# Fitting a minibinder to the strands and loops of CheW

The surface this binder covers is mostly β-strand, with hydrophobic side chains, exposed backbone groups and a pair of arginines, next to a short stretch of helix. It belongs to the purine-binding chemotaxis protein CheW from a Desulfobacteraceae bacterium.

Target sequence: MNQKAFLIFSIDDLLYALSVMDVKHIIRSVAITPLSDAPDLMTGILNMGGSFIPVIDIRRQFNLSPKALQVSDRFIIADACGYTIAFIADTIEGVVELSREPLFGDLLPADIVSSTLFPDIEKFIVGVSQFNNRTVLIYDINTLFPEEEIRLATEALTTNQIEEPA

Starting 70-residue binder: MRKLKDISYEELVRLAKEQGIKSNLTEEQFNKIVEENGDSDEVLYKDGNYVFFISYDEGILKFSQFELKQ

Structure prediction before any mutation:
Amino acid sequence: MNQKAFLIFSIDDLLYALSVMDVKHIIRSVAITPLSDAPDLMTGILNMGGSFIPVIDIRRQFNLSPKALQVSDRFIIADACGYTIAFIADTIEGVVELSREPLFGDLLPADIVSSTLFPDIEKFIVGVSQFNNRTVLIYDINTLFPEEEIRLATEALTTNQIEEPA
Amino acid sequence: MRKLKDISYEELVRLAKEQGIKSNLTEEQFNKIVEENGDSDEVLYKDGNYVFFISYDEGILKFSQFELKQ
């Protein structure tokens, strides 16, 4: 795929990018409905106009510290591995054209590539670029999360009752 | 606070022109965006040929448009 338009978002002051082809919607922070016996990577359920979408814990996938949902957060709704999922970002920076350069040269600061900070952040990077003089890590949504975990989260919506808030 | 519902189509077209962009977003599409997303700060909208990103956050209107390659 040679799509050049990417959605840029942040988590813990690092910038990430996904192809707009894989992004369906961006919505503001809303309450997440918990699901009993949810798969490990699943935070809960988002109700989007009567459609239930699993919320996948991107912070856990990146081995980042847990963070409580903030009103300033955004949900990104995307197609991953043939399933519709959601995850939470701290900010949405915009949609821009990026060159999908492999991990080359001076586009990636040495300390981001280093294993001393967050080696799991470097996992599955498909390219690197810059946005406003900041490094952007480009991911493919179809490899970002384990497909088995996506499948399990989606199946949980069809086999378990959704817990109602009190 | 200003949300997407507070933007007029003329305002969006003017912003695009100032950025050097000839907007392909029609007024009908914009009205649909506002109807469905009016209380939001931003929207990503695709019509099969283009992706549009519209954000009205803290008084700053942003607009981006990209042609989707087939």

Every structure and binding outcome described here comes from computation, and none from measurement. Each variant makes two replacements in the binder and is compared with the reference, the best design up to that point.

## The first and third strands

What happens with Glu42Ser and Phe66Tyr? Predicted affinity is lower. Glu42 packs against target Ile26 and Arg74 and forms a salt bridge with the arginine, whereas the short serine hardly reaches either. Tyr66 keeps the phenylalanine's contacts with target Ala5 and Glu97 but loses Val95 and Val96. Either loss could matter.

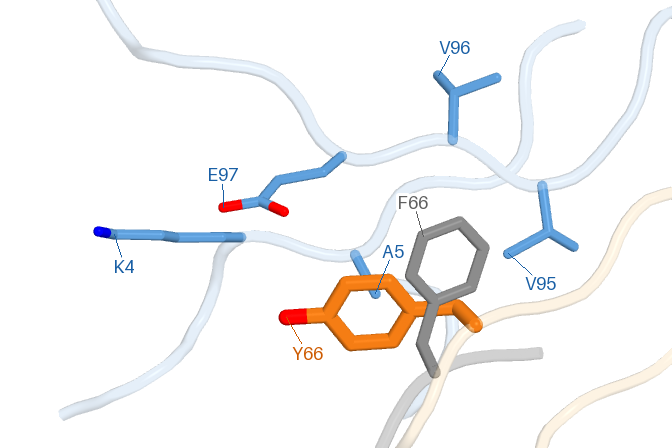
Phe66Tyr beside target Ala5 and Val95 to Glu97, with the old side chain gray, the new one orange and target residues blue. Dashes in these pictures mark polar contacts in a single prediction; the text goes by what most predictions agree on, which may be fewer bonds.

And if Phe66Tyr comes with Asp39Ile? Predicted affinity is about the same. Ile39 gives up a backbone hydrogen bond to target Arg28, and Tyr66 again loses the two valines. Since that loss is tolerated here, serine is the likelier cause of the previous drop.

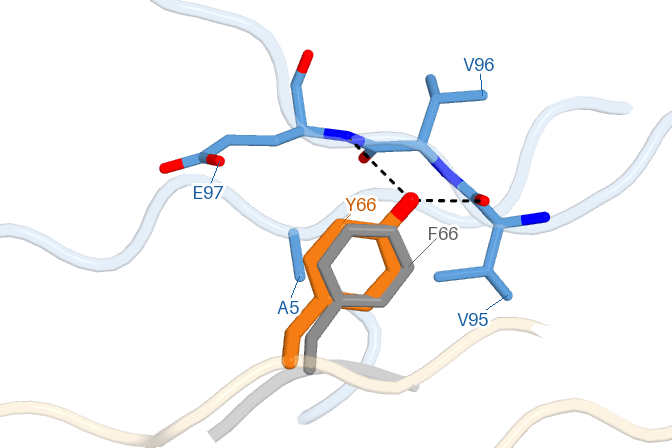
Phe66Tyr near target Ala5, Val95, Val96 and Glu97.

How do Leu44Val and Phe66Trp fare? By the model, binding is about as likely as before. Val44 keeps target Val20 and trades Ile26 for Val23, while Trp66 rests on target Ala5 and Glu97 alone. The larger ring brings no evident benefit.

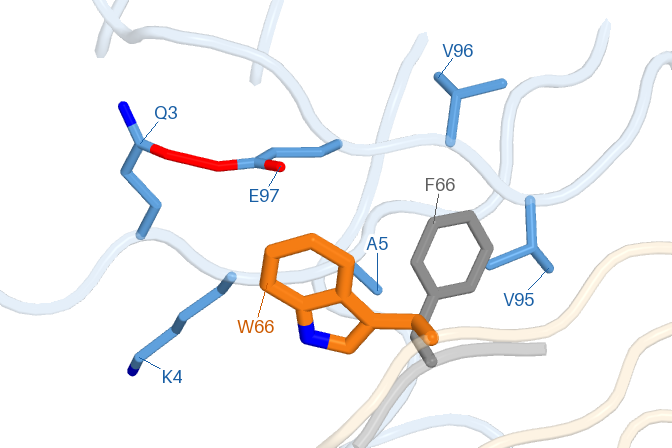
Phe66Trp near target Ala5 and Val95 to Glu97.

## Around the target's arginines

What about Ser40Gln with Lys69Asn? Predicted affinity is higher, and this variant becomes the reference. Ser40 only grazes target Arg28, but the longer glutamine packs on target Ile27 and hydrogen-bonds to the Arg28 backbone. Binder Asp41 also gains a salt bridge to Arg28. Asn69 merely brushes target Asn2, so glutamine is the more plausible contributor, though it is not tested alone.

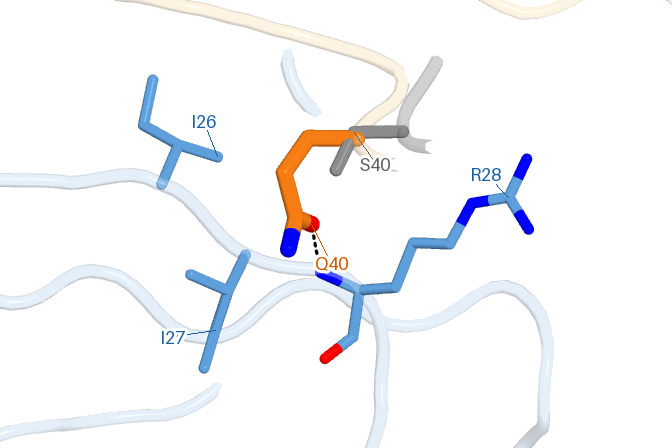
Ser40Gln beside target Ile26, Ile27 and Arg28.

Where do Ile7Leu and Glu42His lead? The design is more likely to bind, by the model, and both are carried forward. His42 keeps the glutamate's packing on target Ile26 and Ile92 but has no salt bridge to Arg74, and binder Asp39 loses its hydrogen bond. Binder position 7 has no steady contact either way. A ring may suit the isoleucines better than a carboxylate, but the contacts do not explain the gain.

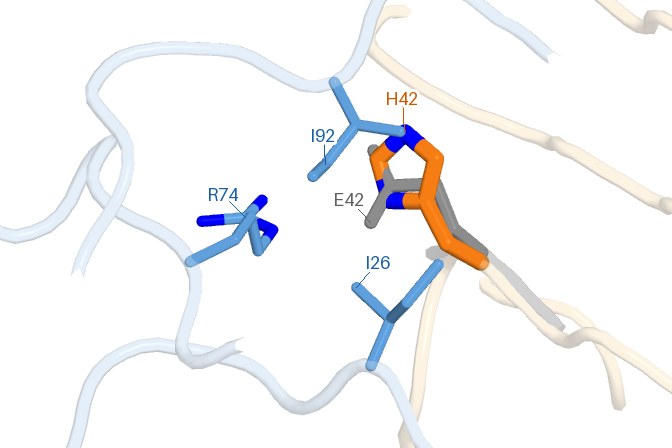
Glu42His among target Ile26, Arg74 and Ile92.

What follows from Asp41Asn and Phe53His? Predicted affinity falls. Neutral Asn41 makes hydrogen bonds to target Arg28 and Arg74 where aspartate made salt bridges. His53, smaller and more polar than phenylalanine, keeps target Gly94 and Val95 but loses Ile92. Both plausibly weaken the fit.

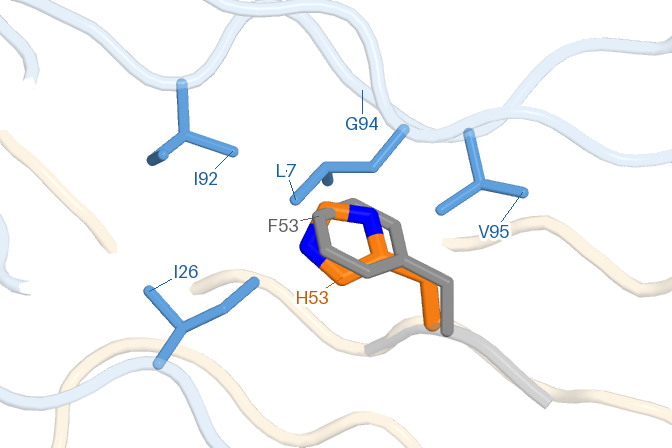
Phe53His near target Ile26, Ile92, Gly94 and Val95.

## Across the binder's sheet and its adjoining loops

Do Val51Thr and Lys62Tyr make a difference? Predicted affinity hardly moves. Threonine, shaped like valine, still packs on target Val20, and Tyr62 loses only a glancing contact with target Glu93. Binder Ser64 drops its hydrogen bond to the target Val95 backbone, while Asp39 regains its own to Arg28.

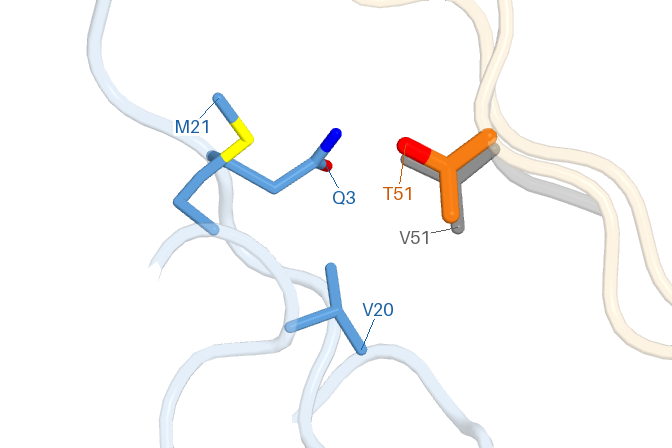
Val51Thr beside target Val20 and Met21.

How does the interface take Asp41Trp and His42Phe? The model finds it far less likely to bind. Trp41 lies against target Arg28 but forfeits both salt bridges. Phe42 keeps the two target isoleucines and adds Arg74, yet binder Gln40 loses its packing and hydrogen bond, and Phe53 loses target Ile92. Two bulky neighbors may displace the loop.

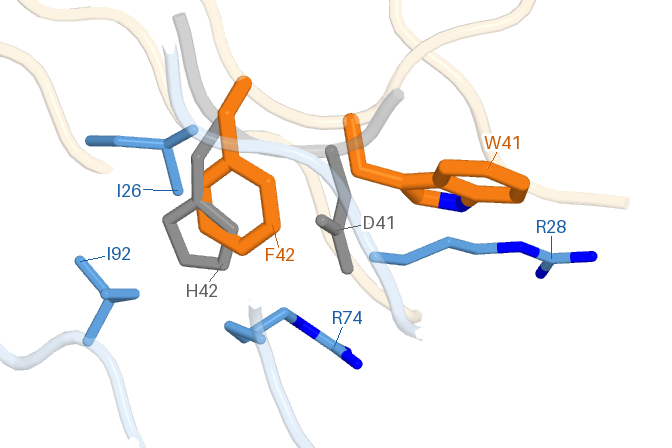
Asp41Trp and His42Phe with target Ile26, Arg28, Arg74 and Ile92.

What comes of Asp41Glu and Lys46Pro? Predicted affinity is lower. Glu41 preserves both salt bridges, which casts suspicion on proline. Lys46 hydrogen-bonds to the backbone of target Val20 and Val23, whereas proline has no donor, makes no steady contact and fits poorly in a strand. Binder Val51 also loses target Val20.

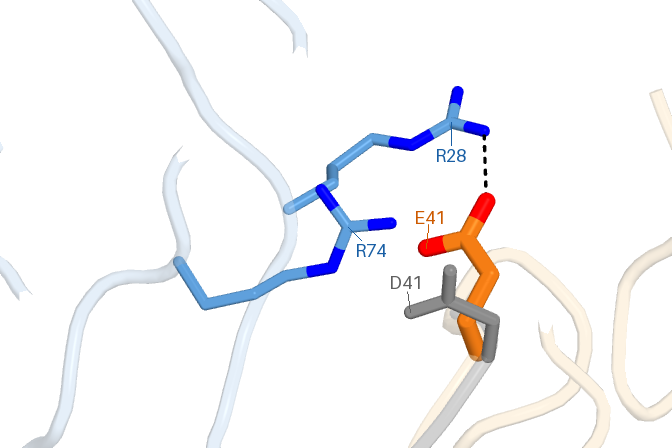
Asp41Glu facing target Arg28 and Arg74.

And Lys3Leu with Phe52Tyr? Predicted affinity rises, making this the new reference. Lys3 has no steady contact, while leucine packs on target Arg28, whose long side chain offers a nonpolar surface. Removing a positive charge near that arginine may help too. Binder Asp39 regains its hydrogen bond, and Asp41 keeps only its bridge to target Arg74. Position 52 makes no steady contact, but its contribution cannot be excluded.

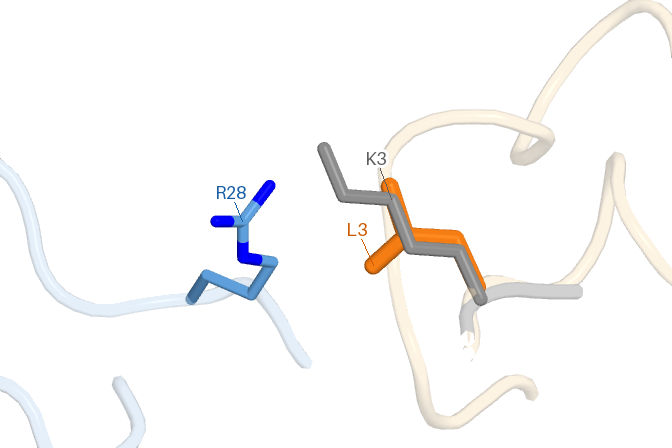
Lys3Leu beside target Arg28.

## The loop facing target Ile27

What do Lys32Ser and Gln40Val do? Predicted affinity is much lower. Val40 still packs on target Ile27, but its side chain cannot hydrogen-bond to the Arg28 backbone, and binder Leu3 loses its contact with that arginine. Position 32 sits in a helix with no steady target contact, so the loss of glutamine is the likelier cause.

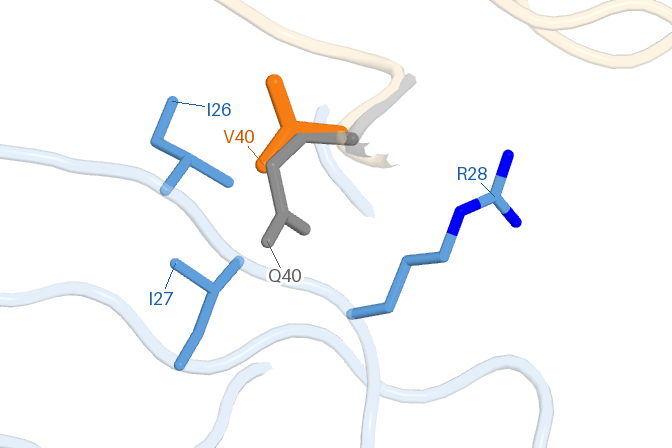
Gln40Val beside target Ile26, Ile27 and Arg28.

How about Gln40Trp and Asp41Val? This variant is far less likely to bind, by the model. Trp40 covers target His25 and Ile27 but loses the backbone hydrogen bond, and Val41 gives up the salt bridge to target Arg74. Binder Leu3 again leaves Arg28. Extra hydrophobic surface seems a poor exchange for these polar links.

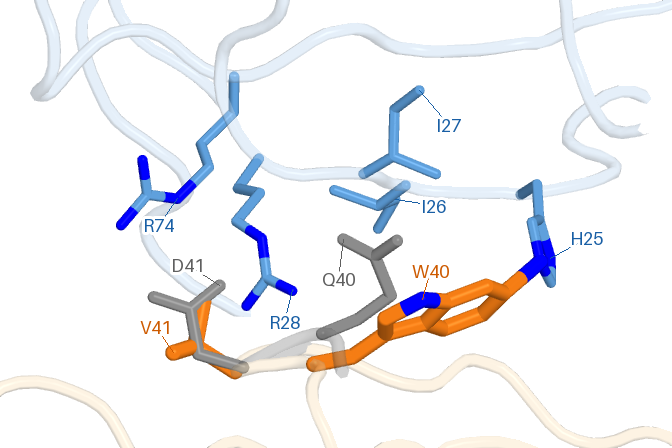
Gln40Trp and Asp41Val with target His25 to Arg28 and Arg74.

## The hydrophobic patch and its borders

What changes with Ser8Thr and Leu68Ile? Predicted affinity stays about level. Binder position 8 has no steady contact before or after, and isoleucine packs on target Met21 as leucine does.

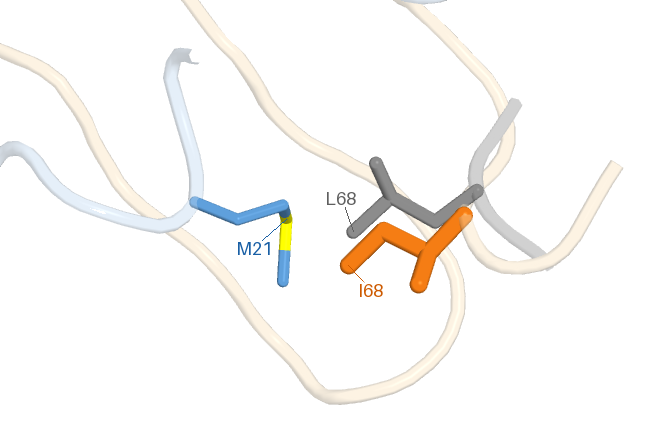
Leu68Ile against target Met21.

What is the effect of Leu3Asn and Phe53Leu? Predicted affinity drops. Asn3 swaps packing on target Arg28 for a hydrogen bond. Leu53, like histidine earlier, keeps target Gly94 and Val95 but misses Ile92, and binder Phe66 loses target Ala5. Hydrophobicity alone may not suffice at position 53, though Asn3 could share the blame.

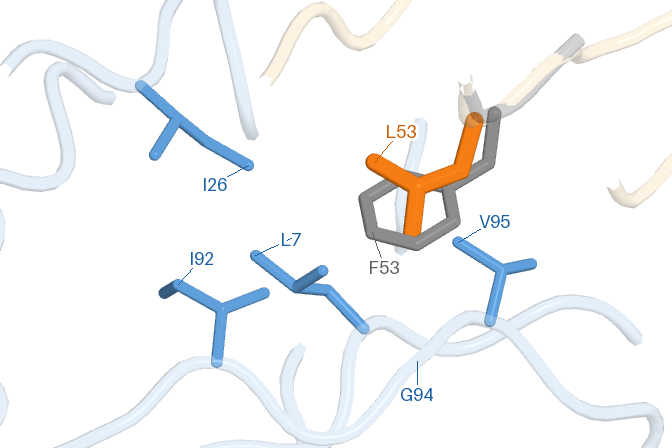
Phe53Leu near target Ile26, Ile92, Gly94 and Val95.

Where do Leu44Phe and Lys46Tyr leave the design? It is less likely to bind, by the model. Phe44 adds target Leu7, Ile26 and Val95 to the leucine's Val20 and Val23, and Tyr46 retains the hydrogen bonds to the target backbone. However, binder Phe53 loses target Ile92, so the new ring may crowd its neighbor.

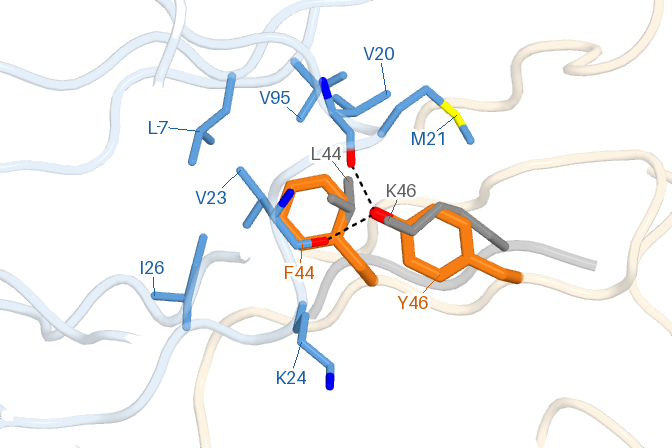
Leu44Phe and Lys46Tyr near target Leu7, Val20, Val23, Ile26 and Val95.

## The two ends of the interface

How does Phe66Tyr behave alongside Asp39Gln? Predicted affinity is essentially unchanged. Gln39 keeps the backbone hydrogen bond to target Arg28. This time Tyr66 retains all the phenylalanine's packing and adds a hydrogen bond to the target Val95 backbone, with no apparent reward.

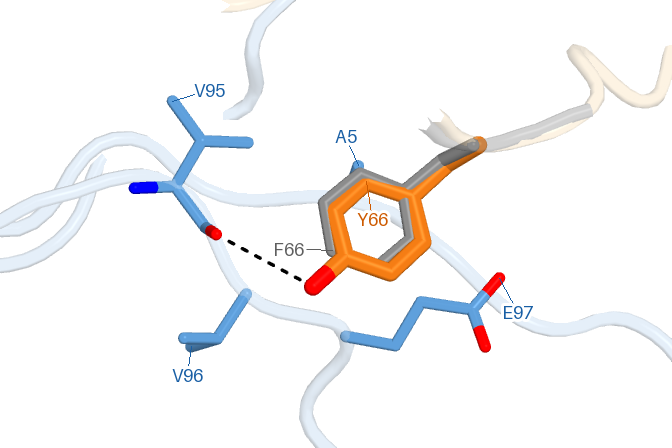
Phe66Tyr with target Ala5, Val95, Val96 and Glu97.

And Asp39Glu with Leu68Asn? The model rates binding about equally likely. Glu39 also keeps the hydrogen bond to target Arg28, as expected of a bond made through backbone. Asn68 scarcely reaches target Met21, suggesting that leucine's packing there contributes little.

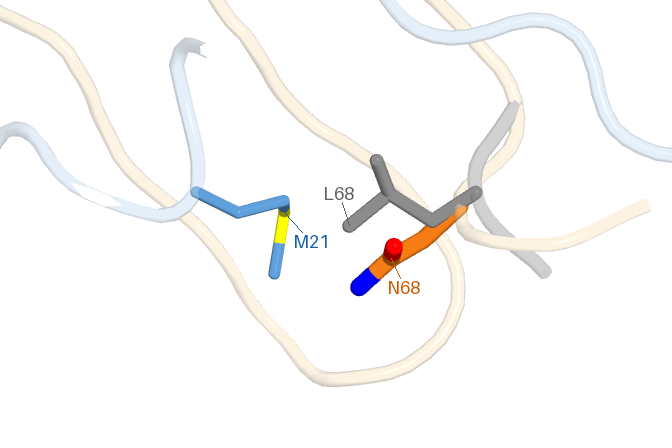
Leu68Asn near target Met21.

What results from Met1Tyr and Gln40Leu? Predicted affinity falls sharply. Binder Met1 packs on target Arg28, but tyrosine makes no steady contact, and Leu3 loses the arginine too. Leu40 keeps target Ile27 without the backbone hydrogen bond, repeating the pattern of valine and tryptophan.

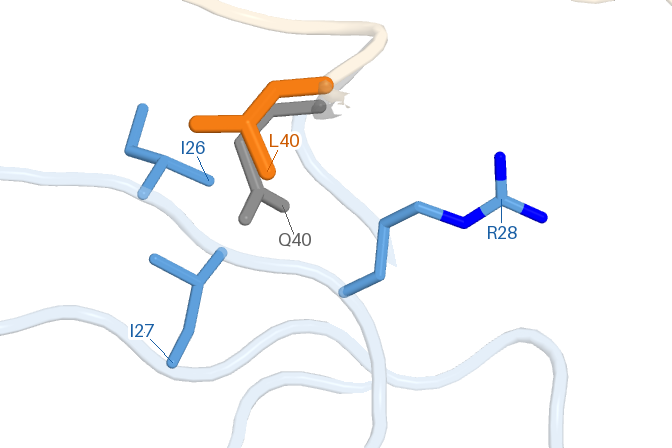
Gln40Leu beside target Ile26, Ile27 and Arg28.

## What CheW wants from a binder

The best design carries Lys3Leu, Ile7Leu, Ser40Gln, Glu42His, Phe52Tyr and Lys69Asn. Its predicted affinity is far higher than that of the starting binder, and its interface is modelled with confidence.

Final sequence: MRLLKDLSYEELVRLAKEQGIKSNLTEEQFNKIVEENGDQDHVLYKDGNYVYFISYDEGILKFSQFELNQ

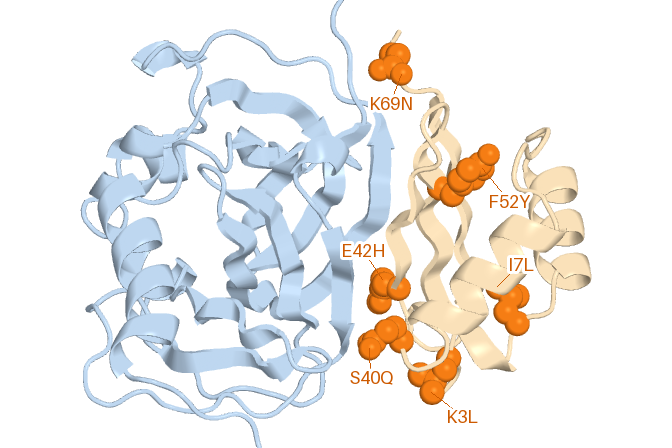
The final complex, with the target pale blue, the binder pale orange and side chains that differ from the start as orange spheres.

Because replacements come in pairs, each preference is an inference. Near the target's arginines, the predictions favor glutamine at binder position 40, which both packs on target Ile27 and hydrogen-bonds to the Arg28 backbone. They also favor a carboxylate at 41 facing target Arg74, leucine at 3 against Arg28, and histidine at 42 over Ile26 and Ile92.

Along the sheet, they favor phenylalanine at binder position 53 reaching target Ile92, a modest aliphatic side chain at 44, and a donor such as lysine at 46 for the backbone of target Val20 and Val23. Position 66 accepts any of the aromatic rings tried, 51 takes valine or threonine, and 39 and 68 are permissive.

The predictions argue most strongly against hydrophobic replacements at binder positions 40 and 41. They also discourage serine at 42, proline at 46, smaller side chains at 53, and added bulk that costs Phe53 its contact with target Ile92.